# An antibody Fv against an Activator of Hsp90 ATPase homologue

The target was the Activator of Hsp90 ATPase homologue 1/2-like C-terminal domain-containing protein from the Bacteroidota/Chlorobiota group.

Target sequence: MSRSVSSSIEVSAHPFRALHAFVDLDMMRSWWRVERGLVQPRAGGVWALAWERTDAGFRYFESGIVKVYTPGAELVVDNVVYFNPEHPVFGPMRLRVLVRASDGGSVIHVTQDGYGDGAEWDWYYEAVRQAWPATLGLLKQWLEEHPE

Starting Fv, numbered sequentially along each chain: VH: DVQLQESGPSLVKPSQTLSLTCSVTGDSITSKGWSWIRKFPGNRLEYMGYVTRDGKTAYNPSLKSRISITRDTSKNQYYLDLNSVTTEDTATYYCANLDGDYWGQGTLVTVSA VL: DIVLTQSPATLSVTPGNSVSLSCRASQSIDELFHWYQQKSHESPRLLIKFNNQLASGIPSRFSGSGSGTDFTLSINSVETEDFGMYFCQQLERDTATFGGGTKLEIK

In silico complex, binder last:
Amino acid sequence: MSRSVSSSIEVSAHPFRALHAFVDLDMMRSWWRVERGLVQPRAGGVWALAWERTDAGFRYFESGIVKVYTPGAELVVDNVVYFNPEHPVFGPMRLRVLVRASDGGSVIHVTQDGYGDGAEWDWYYEAVRQAWPATLGLLKQWLEEHPE
Amino acid sequence: DVQLQESGPSLVKPSQTLSLTCSVTGDSITSKGWSWIRKFPGNRLEYMGYVTRDGKTAYNPSLKSRISITRDTSKNQYYLDLNSVTTEDTATYYCANLDGDYWGQGTLVTVSA
Amino acid sequence: DIVLTQSPATLSVTPGNSVSLSCRASQSIDELFHWYQQKSHESPRLLIKFNNQLASGIPSRFSGSGSGTDFTLSINSVETEDFGMYFCQQLERDTATFGGGTKLEIK
């Protein structure tokens, strides 16, 4: 089995709003600081996000194809590819966002798998393993500051 | 501390509606989600459904046409209604919070002619 | 829907020994997964939430592990108060299916 990164967090938001934050570009501009993107939240749709505009273009890109979108429940993005100019292209990977109702609102559970082997993949795996908990913390803070 | 207590009839006739109450103390009914779970003879557990703290419901598809979960915030109670019962609905019924860390004592309901 | 198969159905153990209880899912699960204990004449008690997080007030001799389709509840140095039924539960689907249970009993 390939390696997997998993992270979860409870947020004070309805399951529909919690999952919507992963497909709505206006929300992602705020909590994830996405600067340009296109998301078509349906099977076969595009999932494409870009960060950090520079004079030479966007520094980071992530793209994939939506496999599953069930509002308030599940997003699966297949064929995820990540571009960082200082490293090889990473992919193909799978991103899965699950949302379940909880006492406090919702639990968001993110899984990213499909990591390859080798030193560059080891670096990327460790970077993402550290990044997802911090990223979910930003989402939690933003959702709780913007309940609608 | 949060406490839950089931109440309702211990005997229900086939084709009737089973109605149970869960009384919650130590917390507001609107601060948590709440669920119903039942345990059949033979120790099989079945998750029946829930209501969120915002009042949204979700039900086990096997029960969807027969089940209703509601709540009364003024009484700090929530309810189970299960329509058209058969002897296969004989079980011990539990109320619990949605996260599953607080449970009632359970109440045995027998469905028998 | 996701079926959870627990094995063994019954596990006999002498107090002080360690045991592992298995729960196998019919399809892969991304750690939305709980373990419960139920002693005779008591309500279910949450032991482990989200595969590997100890619930409040649960002794550290309990631990959860596993991924994909194979999940394990471990009990180090079983105590007499640990005998009873153990159930796994998946939370990836609204069915929130439970496993059939494992009975832990004194040898």

Nothing was measured at the bench; all structures and outcomes are computational predictions.

## The heavy-chain loops

Heavy-chain R53K, in CDR-H2, made essentially no predicted difference to binding. Like Arg53, the lysine lay against target Gly104 and hydrogen-bonded to its backbone, so either long, basic side chain appeared adequate. The starting design remained the reference, the best design so far.

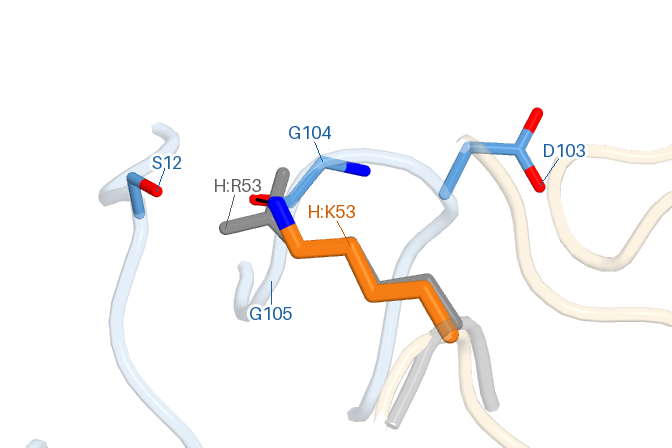
Heavy-chain R53K near target Ser12, Asp103, Gly104 and Gly105, with the old side chain gray, the new one orange and target residues blue. Each close-up shows one of several predicted models, with close polar atoms joined by dashes; a bond that most other predictions lack is treated as absent in the text.

Placed in the reference, heavy-chain D99M shifted predicted binding very unfavorably. Asp99, in CDR-H3, had rested on target Asp103 and shared backbone hydrogen bonds with it, despite the nearby negative charges of target Glu10 and Asp103. The variant could not be placed reliably, suggesting that hydrophobic methionine suited this polar site poorly.

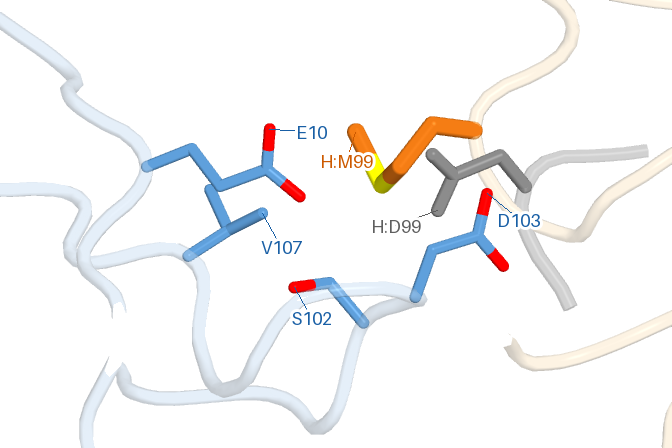
Heavy-chain D99M with target Glu10, Ser102, Asp103 and Val107.

Checked in silico, heavy-chain G33K looked like a severe downgrade. The backbone of Gly33, in CDR-H1, had hydrogen-bonded to target Asp103, whereas the variant yielded no trustworthy complex. Although lysine complements aspartate in charge, so close an approach probably left no room for it.

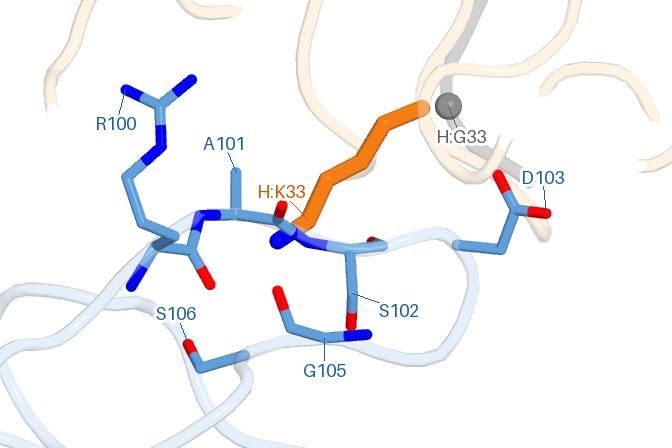
Heavy-chain G33K laid onto the earlier design's pose, with target Arg100 to Asp103, Gly105 and Ser106.

## Light-chain CDR-L3

With light-chain E92G, affinity was expected to stay put. Glu92 gave up its salt bridge to target Arg96, but the glycine backbone hydrogen-bonded to target Arg100, and light-chain Arg93 paired with target Glu74. These gains may have offset the loss.

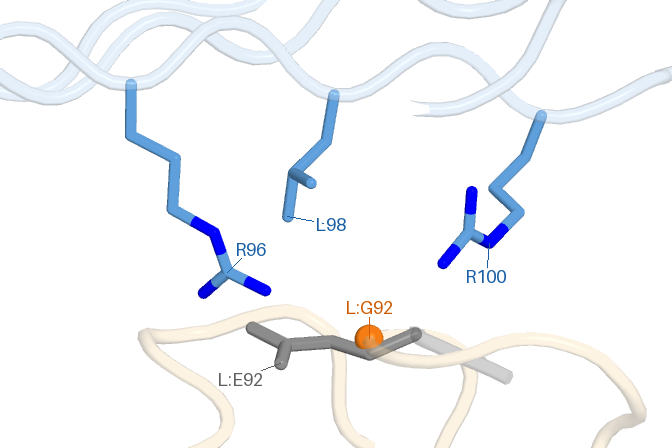
Light-chain E92G with target Arg96, Leu98 and Arg100.

Light-chain E92Q likewise tended to leave modelled binding alone. Glutamine traded the Arg96 salt bridge for contact with target Leu98 and a backbone hydrogen bond to Arg100. Light-chain Asp30 meanwhile lost its bridge to target Arg94 and settled against Arg96 and Leu98. The charge at position 92 thus seemed dispensable, and neither substitution was retained.

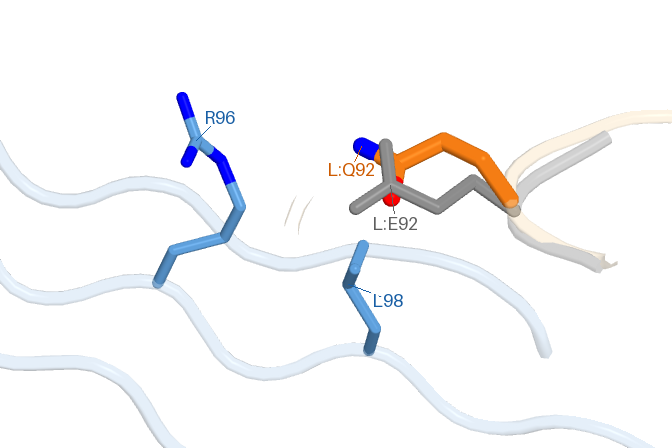
Light-chain E92Q with target Arg96 and Leu98.

## The heavy chain around Asp103 and Gly104

After heavy-chain K32E, the predicted interface was far less stable. Lys32, in CDR-H1, had lain against target Asp103, and with glutamate the binding mode became uncertain. Repulsion between the two carboxylates was a likely cause.

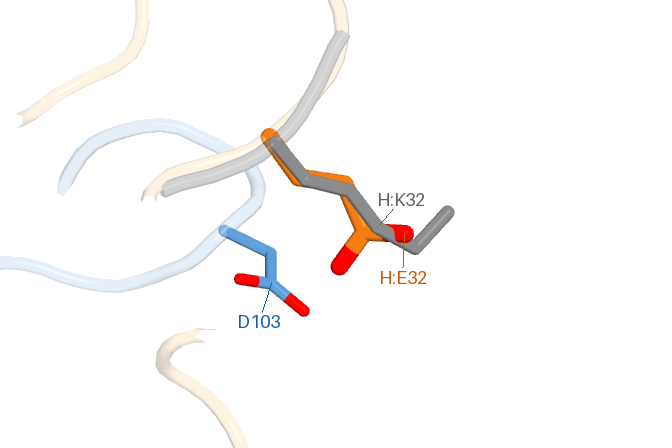
Heavy-chain K32E laid onto the earlier design's pose, beside target Asp103.

For heavy-chain R53Y, the predicted change in binding was a decrease. Tyrosine touched target Gly104 and Gly105 but lacked the hydrogen bond to the Gly104 backbone that both arginine and lysine had made. A flexible, basic donor apparently served this loop better than an aromatic ring.

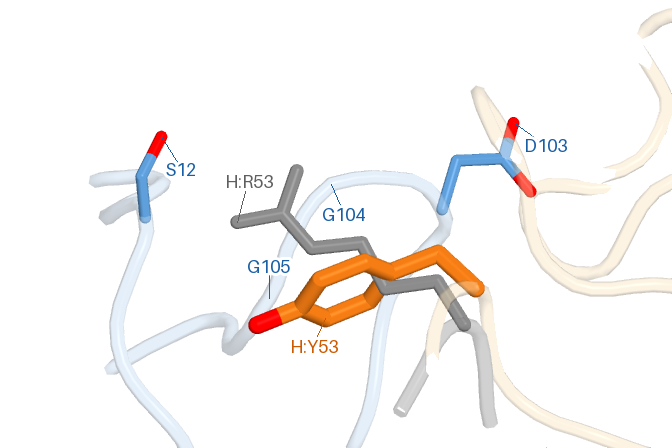
Heavy-chain R53Y with target Ser12, Asp103, Gly104 and Gly105.

Introducing heavy-chain D101P moved computed binding sharply for the worse, and no dependable complex emerged. The contacts did not explain this, since Asp101 had only placed a like charge near target Asp103. Proline, which constrains the backbone and lacks an amide hydrogen, may have distorted CDR-H3.

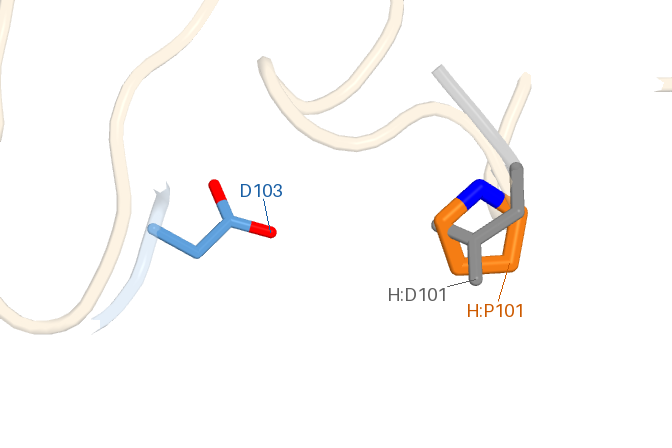
Heavy-chain D101P with target Asp103.

## CDR-L1, CDR-H1 and CDR-H2

In silico, light-chain D30N looked like an even exchange. Asp30, in CDR-L1, had formed salt bridges with target Arg94 and Arg96, hydrogen-bonded through its backbone to His109 and touched Thr111. Asparagine merely rested against target Leu98 and His109. Why so much could be lost without penalty was unclear, and the reference kept Asp30.

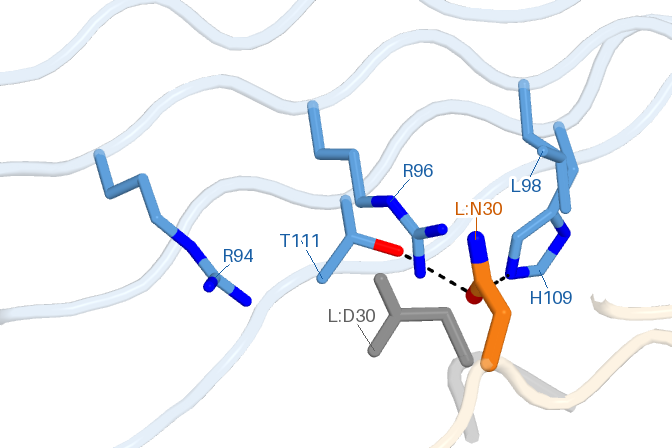
Light-chain D30N with target Arg94, Arg96, Leu98, His109 and Thr111.

With heavy-chain K56E, affinity was predicted to increase. Lys56, in CDR-H2, had made no persistent contact, whereas glutamate lay against target His14 and hydrogen-bonded to it. Heavy-chain Arg53 also gained a hydrogen bond to target Ser12. A carboxylate can accept a hydrogen bond from histidine, which plausibly helped secure this edge of the interface. The variant became the reference.

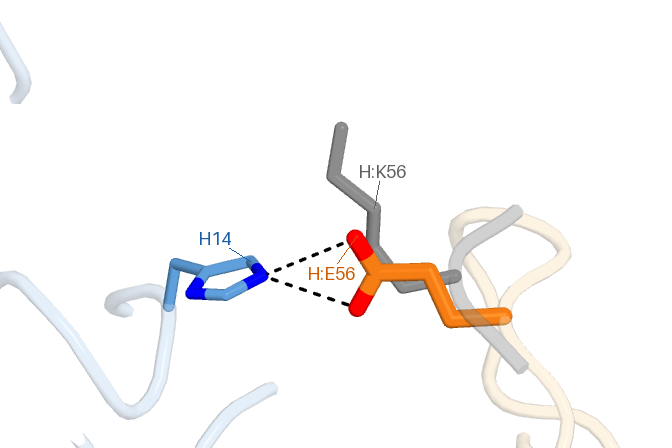
Heavy-chain K56E with target His14.

Heavy-chain K32R tended to leave predicted binding unchanged and was not adopted. Arginine kept the lysine's contact with target Asp103 and added a salt bridge, with no evident benefit. Either basic residue therefore seemed acceptable where glutamate had not been.

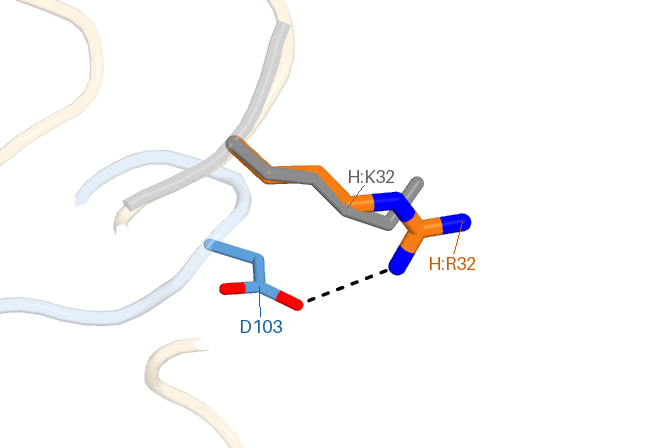
Heavy-chain K32R with target Asp103.

The modelled interface after heavy-chain E56L was less stable. Leucine touched target His14 and Phe16 but could not reproduce the glutamate's hydrogen bond, and light-chain Arg93 came near the like-charged target Arg96. Polar pairing with His14 appeared to be worth more than hydrophobic contact, so Glu56 stayed.

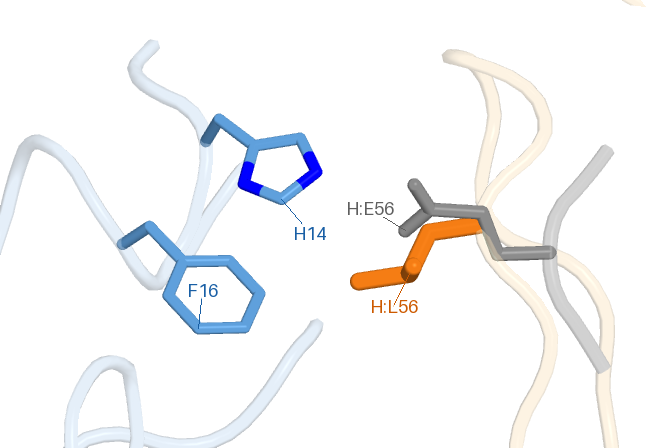
Heavy-chain E56L with target His14 and Phe16.

The computed effect of light-chain I29D was an increase in binding. Ile29 had not consistently reached the target, but aspartate formed a salt bridge with target Arg94 and a backbone hydrogen bond to Arg96. Light-chain Glu31 gained bridges to Arg96 and Arg100, and light-chain Arg93 met target Ala73.

In exchange, light-chain Asp30 lost its Arg96 bridge and its hydrogen bond to target His109, while heavy-chain Glu56 kept only its hydrogen bond to His14. Three consecutive acidic residues in CDR-L1 now faced the target's arginines, a charge match that probably outweighed these losses. This variant, which also carried K56E, became the reference.

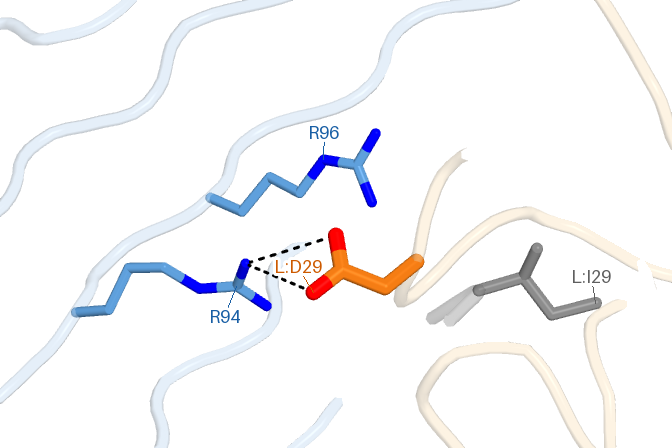
Light-chain I29D with target Arg94 and Arg96.

## The CDR3 loops and CDR-H1

In the new reference, heavy-chain D99N left predicted binding where it was and was not carried forward. Asparagine preserved the aspartate's contacts with target Asp103 and replaced the like-charge encounters with hydrogen bonds to Glu10 and Asp103, although light-chain Leu91 lost its backbone bond to target Arg100. Taken with D99M, this suggested that the position needed a small polar side chain, charged or not.

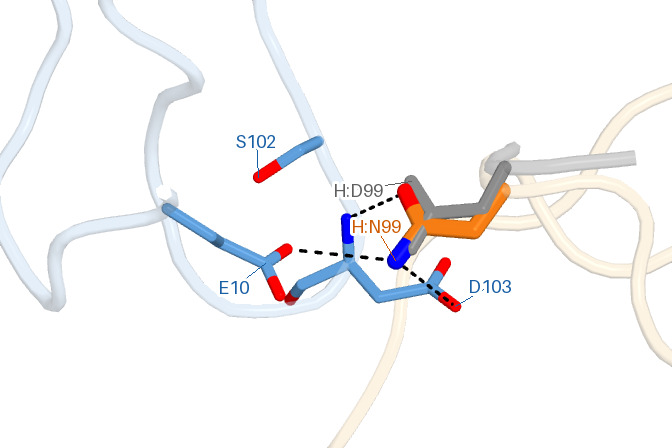
Heavy-chain D99N with target Glu10, Ser102 and Asp103.

Checked computationally in this background, light-chain E92Q again looked neutral. Glu92 now only grazed target Arg100, and the backbone hydrogen bond that glutamine made to it brought no clear gain. The reference was unchanged.

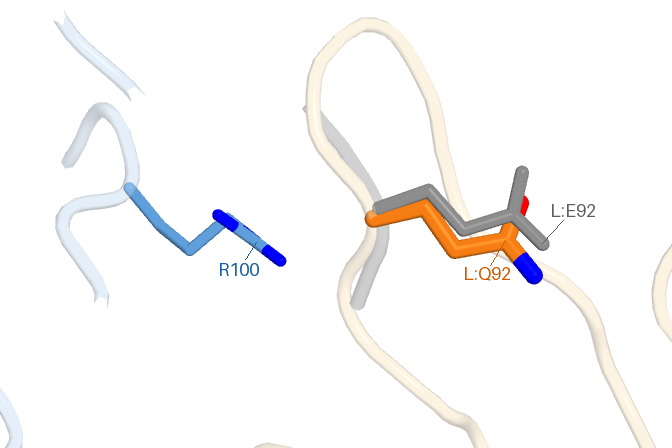
Light-chain E92Q with target Arg100.

With light-chain L91R, affinity was expected to fall. Leu91, in CDR-L3, had lain against target Arg100 and bonded to it through the backbone; arginine kept the packing but hydrogen-bonded to the backbone of target Ala101 instead. Light-chain Asp30 switched its salt bridge from Arg94 to Arg100 and moved away from target Asp113, Leu32 met Arg100, and Glu31 lost its bridge there. An added positive charge beside the target's arginines may have disturbed their pairing with CDR-L1.

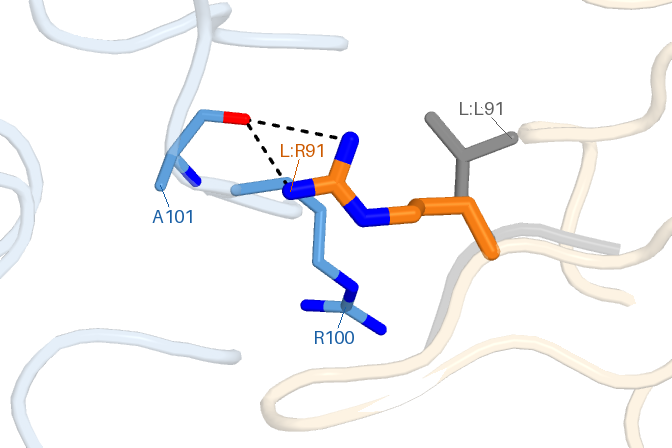
Light-chain L91R with target Arg100 and Ala101.

Heavy-chain K32E, applied to this reference, greatly worsened predicted binding. This time the glutamate could be located, lying against target Asp103 as lysine had, but with a like charge, which supported the earlier inference of repulsion. In the light chain, Asp30 drew away from target Arg94 and Asp113, and Glu31 lost its bridge to Arg100.

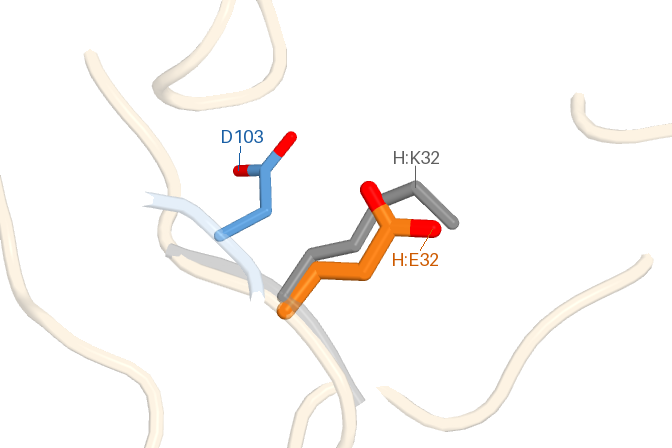
Heavy-chain K32E with target Asp103.

## The resulting interface

The best design combined heavy-chain K56E with light-chain I29D. It was predicted to bind far better than the starting Fv, and its interface was modelled with confidence.

Final Fv: VH: DVQLQESGPSLVKPSQTLSLTCSVTGDSITSKGWSWIRKFPGNRLEYMGYVTRDGETAYNPSLKSRISITRDTSKNQYYLDLNSVTTEDTATYYCANLDGDYWGQGTLVTVSA VL: DIVLTQSPATLSVTPGNSVSLSCRASQSDDELFHWYQQKSHESPRLLIKFNNQLASGIPSRFSGSGSGTDFTLSINSVETEDFGMYFCQQLERDTATFGGGTKLEIK

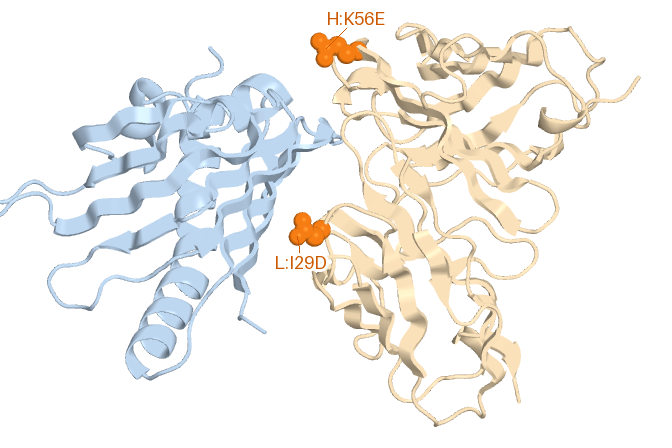
The whole final complex, with the target pale blue, the binder pale orange and the side chains that differ from the start as orange spheres.

The predictions favored a close, polar fit around target Asp103, which was held by heavy-chain Lys32, Gly33, Asn97, Leu98 and Asp99. The preferred heavy-chain residues were lysine or arginine at 32, glycine at 33, and aspartate or asparagine at 99. In CDR-H2, they were arginine or lysine at 53, to reach the backbone of target Gly104, and glutamate at 56, to hydrogen-bond with His14.

On the light-chain side, the models favored an acidic CDR-L1 facing target Arg94, Arg96 and Arg100, particularly aspartate at 29, and preferred leucine to arginine at 91. Position 30 tolerated asparagine in the starting design, and 92 accepted glycine or glutamine. Heavy-chain Tyr50 and light-chain Leu32 and Phe50 packed against target Ala101, His109 and Val107, respectively, but were never varied.

The predictions most strongly disfavored an acid at heavy-chain 32, a long side chain at 33, methionine at 99 and proline at 101. They also argued against replacing the hydrogen bonds at heavy-chain 53 and 56 with packing alone, and against adding a positive charge at light-chain 91, beside target Arg100.